Fitting a nanobody to MsrA

A lone tryptophan on a beta strand, near loops rich in tyrosine and proline, marks this site on peptide methionine sulfoxide reductase MsrA from a Bacteroidales bacterium. Our binder is a nanobody. Every structure and outcome here is a computed view of the interface, with no laboratory measurement behind it.

Target: MKRNLQAIWFAGGCFWGLQKFFNLIHGVTDTEVGYINGNTPNPTYEEVYTDTTGYMECVKVLYDTDILDLEDLIRFFFKAIDPTREDGQAGDIGTRYKSGIFYHPGYTSDAAIAQKVHEDVSKEYSVTLHVEIGPVESYYPAEEYHQNYLDKNPGGYCHISPQLYEFAKKANRK

Starting nanobody: QVQLQESGGGLVQAGGSLRLSCAASGNVNSYGYMGWYRQAPGKEREFVAAIIGPDFTDYADSVKGRFTISRDNAKNTVYLQMNSLKPEDTAVYYCASFGGKYWGQGTQVTVSS

Numbering runs sequentially along each chain and follows no antibody scheme. Every replacement is in the binder, and each candidate is compared with the reference, the best design so far.

Problem. In CDR3, F98 rests against target E137. Does F to G at position 98 send predicted binding up, send it down, or leave it flat?

Solution. Up, and this candidate becomes the reference. Glycine only grazes E137, which suggests that accommodating the ring costs more than its contact provides.

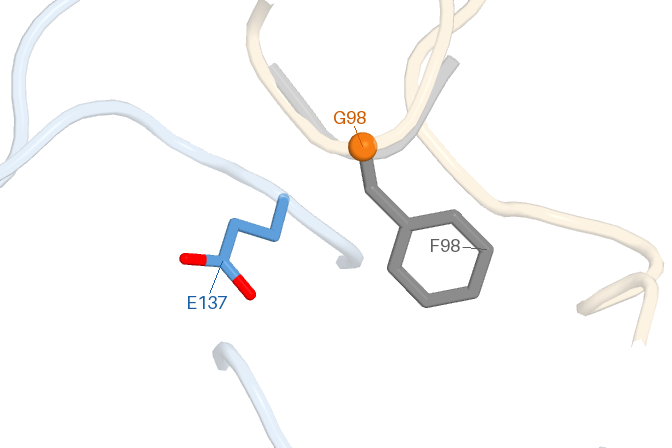
F to G at position 98 beside E137, with the old side chain gray, the new one orange and target residues blue. These views use one predicted model apiece and draw its polar contacts as dashes; only those that persist from model to model count as bonds in the text.

Problem. In CDR2, A50 just brushes target H104. Would you expect A to Y at position 50 to help engagement?

Solution. No, it should hinder engagement severely. The candidate has no reliably predicted placement, perhaps because a large ring cannot fit where a methyl group sits.

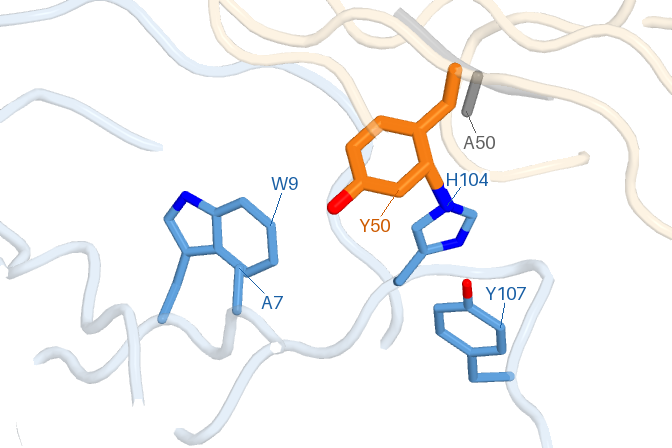
A to Y at position 50, with target A7, W9, H104 and Y107.

Problem. In CDR1, N29 hydrogen bonds to target Y55 and Y140 and leans on the latter. If we introduce N to L at position 29, should the binder improve?

Solution. No, expect no meaningful change, so the reference stays. Leucine lies against target T40, and a backbone hydrogen bond to Y140 passes from binder Y31 to S30. The gains plausibly offset the losses.

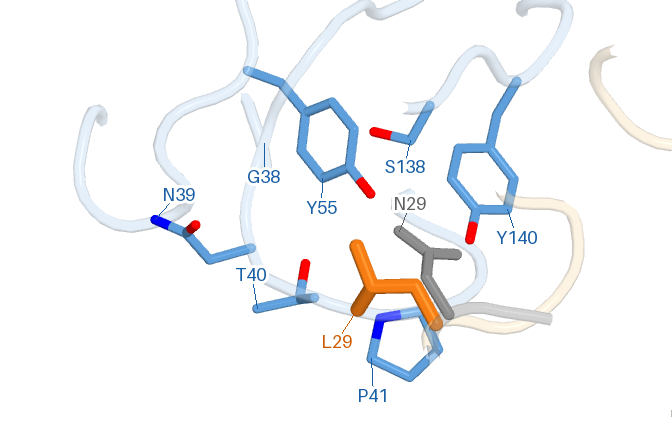
N to L at position 29, with target T40, Y55, Y140 and neighbors.

Problem. In CDR2, D58 lies against target H104 and Y107 and hydrogen bonds to both, while Y59 grazes Y107. In CDR1, S30 skims target P41, N42 and Y140. Does combining S to F at position 30, D to A at position 58 and Y to L at position 59 sacrifice predicted binding strength?

Solution. Yes, a great deal. A58 hardly reaches H104, and neither F30 nor L59 holds a contact. Binder Y31 loses its backbone bond to Y140, and Y33 lets go of target E137. Removing the aspartate's bonds is a plausible cause, but the three effects cannot be separated.

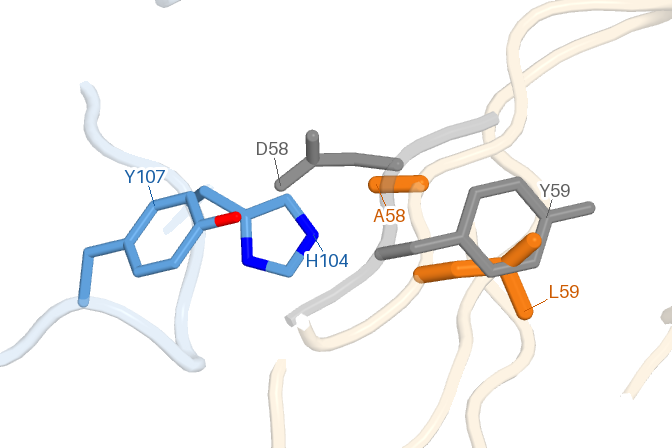
D to A at position 58 and Y to L at position 59, with target H104 and Y107.

Problem. Binder G98 makes only glancing contact with target E137. Does G to Q at position 98 impair predicted binding?

Solution. Yes, so glycine stays. Glutamine merely skims target V136 and E137, while binder N29 loses its bond to target Y55 and its packing on Y140, and binder Y31 loses its backbone bond to Y140. A long side chain here may nudge CDR1 out of place.

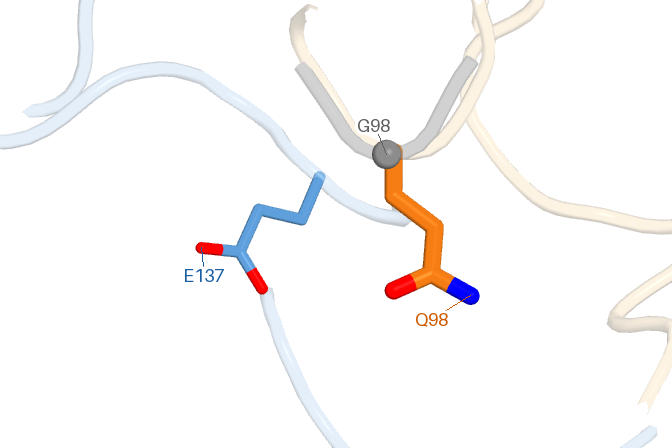
G to Q at position 98, with target E137.

Problem. In CDR1, Y33 presses against target P105 and E137, and its backbone hydrogen bonds to that of E137. Up, down or flat: how does Y to D at position 33 affect modelled binding?

Solution. Far down, and no dependable pose emerges. Aspartate removes a broad packing surface, and its negative charge may repel E137.

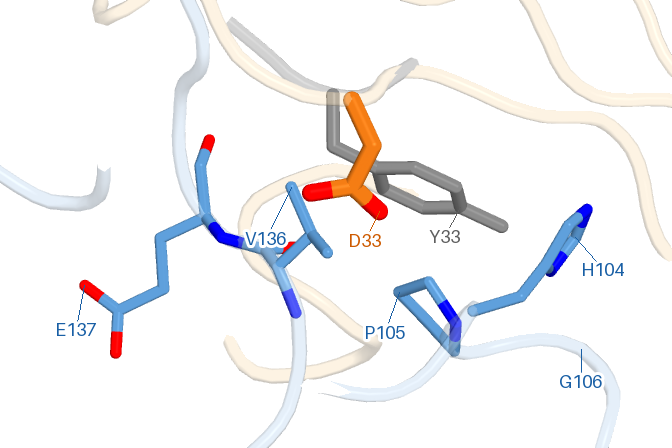
Y to D at position 33, laid onto the earlier design's pose, with target P105, E137 and neighbors.

Problem. Next door, binder G32 lightly touches target E137 and S138. Would you expect G to W at position 32 to help engagement?

Solution. No, it should hinder engagement greatly. The binder's placement becomes uncertain. Tryptophan probably crowds the spot where the two backbones meet, or disturbs a loop shape that glycine permits.

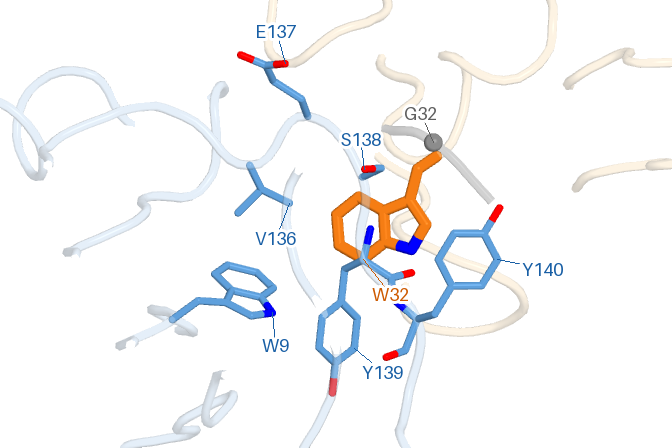
G to W at position 32, laid onto the earlier design's pose, with target W9 and V136 through Y140.

Problem. Return to binder Y33, seated on target P105 and E137. If we introduce Y to W at position 33, should we expect improvement?

Solution. No, expect a steep decline. Tryptophan keeps the P105 contact and the backbone bond but stops packing against E137. Binder N29 loses its bonds to target Y55 and Y140, and framework Y37 its packing on target G106. Being aromatic is apparently not enough.

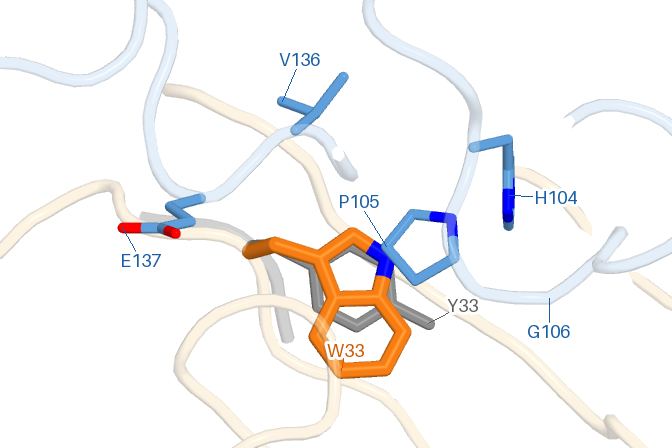
Y to W at position 33, with target H104, P105, G106, V136 and E137.

Problem. In CDR1, Y31 rests on target Y140 and bonds to it through its own backbone. Does Y to N at position 31 impair predicted binding?

Solution. No, predicted binding improves, giving a new reference. Asparagine still rests on Y140, without the backbone bond. Binder N29 trades its packing on Y140 for a hydrogen bond to the backbone of target G38. The smaller residue may let the loop settle, though the contacts alone do not explain the gain.

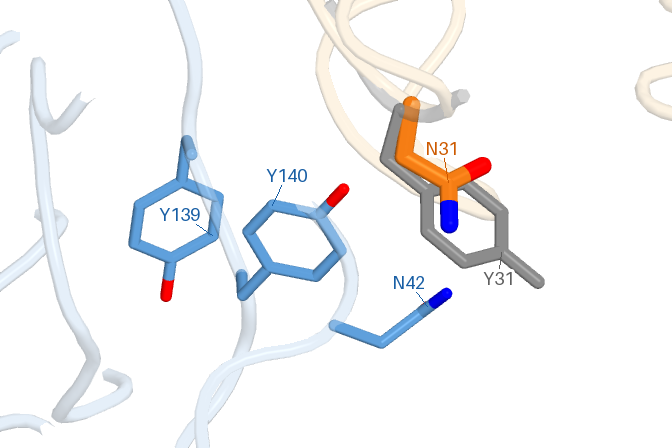
Y to N at position 31, with target N42, Y139 and Y140.

Problem. With N31 in place, binder Y33 still sits against target P105 and E137. Does Y to W at position 33 sacrifice predicted strength in this setting?

Solution. Yes, heavily. Again the P105 contact and backbone bond survive while packing on E137 disappears, and now binder I52 loses its packing on target V136. The repeated result suggests that the larger ring itself fits poorly.

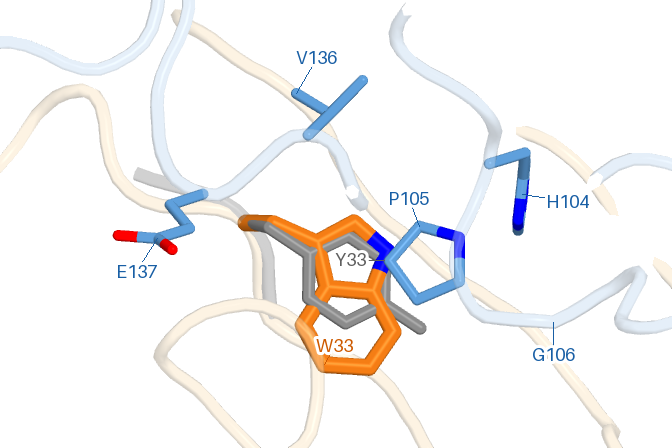
Y to W at position 33, among target H104, P105, G106, V136 and E137.

Problem. In CDR3, K101 forms a salt bridge with target E137. With K to L at position 101, is computed binding up, down or flat?

Solution. Down, and lysine stays. Leucine finds no lasting contact, and losing the charge pair without compensation is the likely cost.

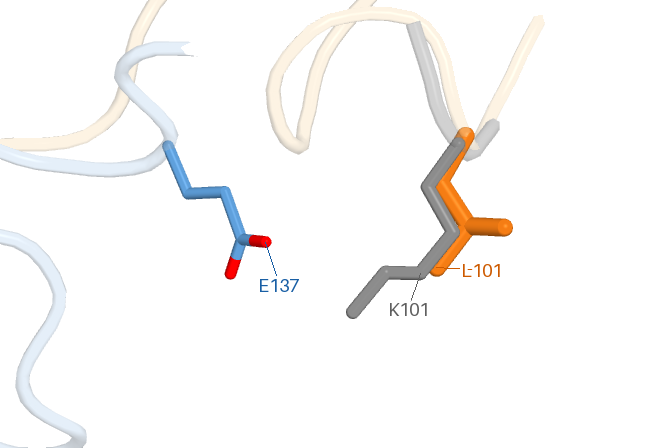
K to L at position 101, with target E137.

Problem. Binder N29 bonds to the backbone of target G38, F56 in CDR2 covers target A7, W9 and L62, and G100 in CDR3 has no consistent partner. Would you expect N to L at position 29, F to Y at position 56 and G to N at position 100 together to help engagement?

Solution. Yes, they should help, and all three enter the reference. L29 lies against target N39 and T40, Y56 covers A7 and L62, and N100 hydrogen bonds to the backbone of target P105. Binder Y37 gives up its own bond to that backbone, and K101 its salt bridge. The new contacts may outweigh these losses, but no single replacement can claim the credit.

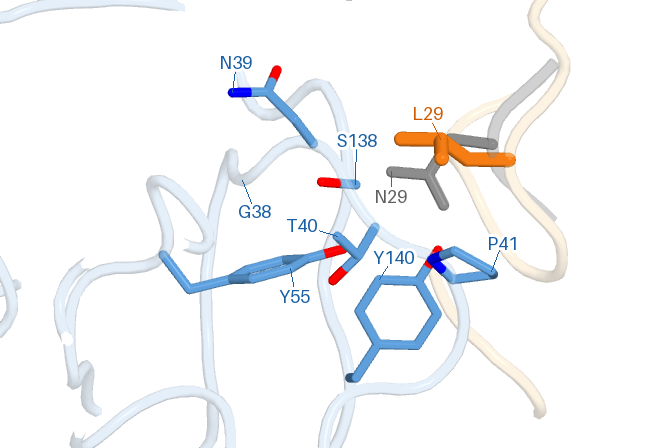
N to L at position 29, with target G38, N39, T40 and neighbors.

Problem. Binder G98 still scarcely reaches target E137. If we introduce G to T at position 98, should the binder improve?

Solution. No, expect little change, and the reference keeps glycine. Threonine nestles against E137, so a compact side chain seems to fit where the longer glutamine and phenylalanine fare worse.

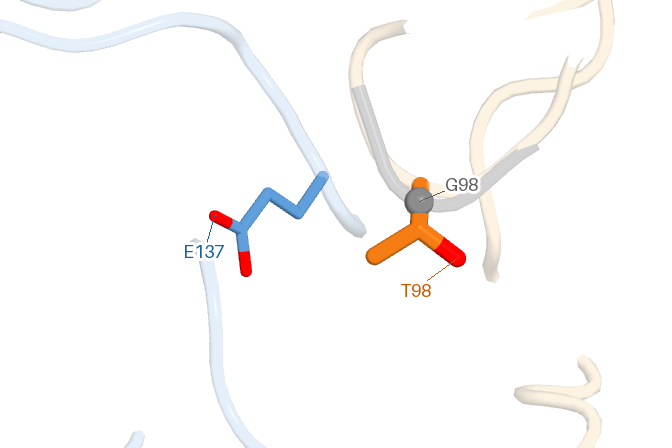
G to T at position 98, with target E137.

Problem. Binder Y33 retains its packing on target P105 and E137 and its backbone bond. Does Y to K at position 33 impair predicted binding?

Solution. Yes, severely, leaving no trustworthy pose. Lysine could in principle pair with E137, but charge apparently cannot substitute for tyrosine's shape.

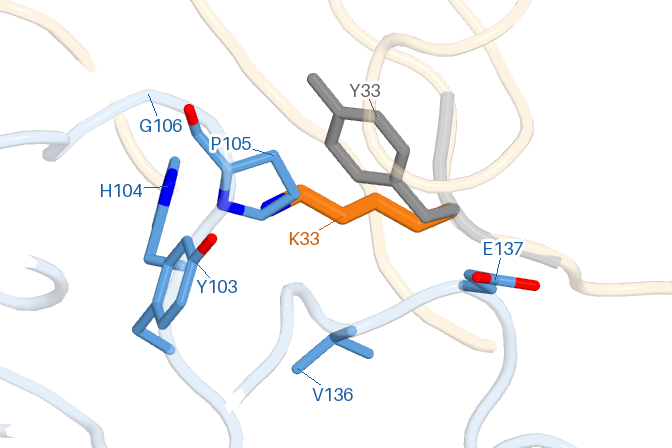
Y to K at position 33, laid onto the earlier design's pose, with target P105, E137 and neighbors.

Problem. Binder Y56 lies across target A7 and L62. Does Y to A at position 56 sacrifice modelled binding strength?

Solution. Yes, so tyrosine stays. Alanine only brushes target K60 and is probably too short to cover the nonpolar patch on these strands.

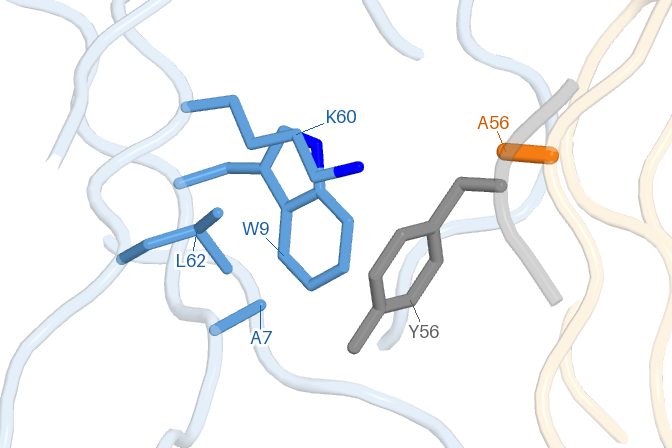
Y to A at position 56, with target A7, W9, K60 and L62.

The best design is the last reference, carrying L29, N31, Y56, G98 and N100. It is predicted to be far better than the start, with a confidently modelled interface.

Final nanobody: QVQLQESGGGLVQAGGSLRLSCAASGNVLSNGYMGWYRQAPGKEREFVAAIIGPDYTDYADSVKGRFTISRDNAKNTVYLQMNSLKPEDTAVYYCASGGNKYWGQGTQVTVSS

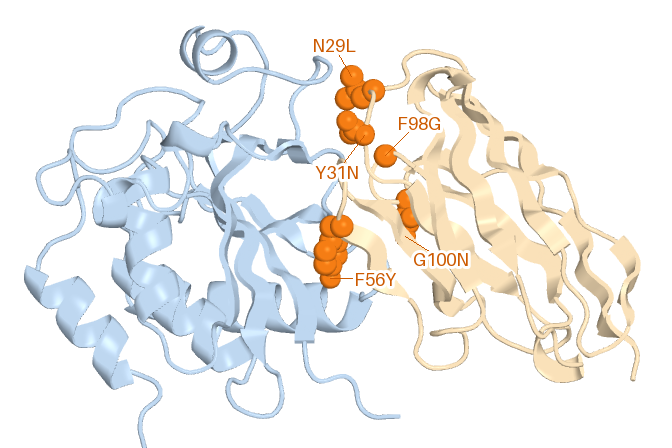
The whole final complex, with the target pale blue, the binder pale orange and side chains that differ from the start as orange spheres.

What does this target want? The predictions favor tyrosine at binder position 33, against target P105 and E137, over aspartate, lysine or tryptophan. They favor an aromatic ring at position 56 over target A7 and L62, asparagine over tyrosine at 31, and glycine or threonine at 98. Position 29 accepts asparagine or leucine, and asparagine at 100 has support only as part of a combination. Lysine at 101 is preferred to leucine where it makes a salt bridge, though the final design does without that bridge.

The favored design also keeps binder D58 bonded to target H104 and Y107, with framework Y37 and F47 against the same loop, and binder I52 and P54 on target W9 and P141 respectively, although none of these is tested alone. Above all, the predictions warn against replacing Y33 or putting large rings in place of the binder's small G32 and A50.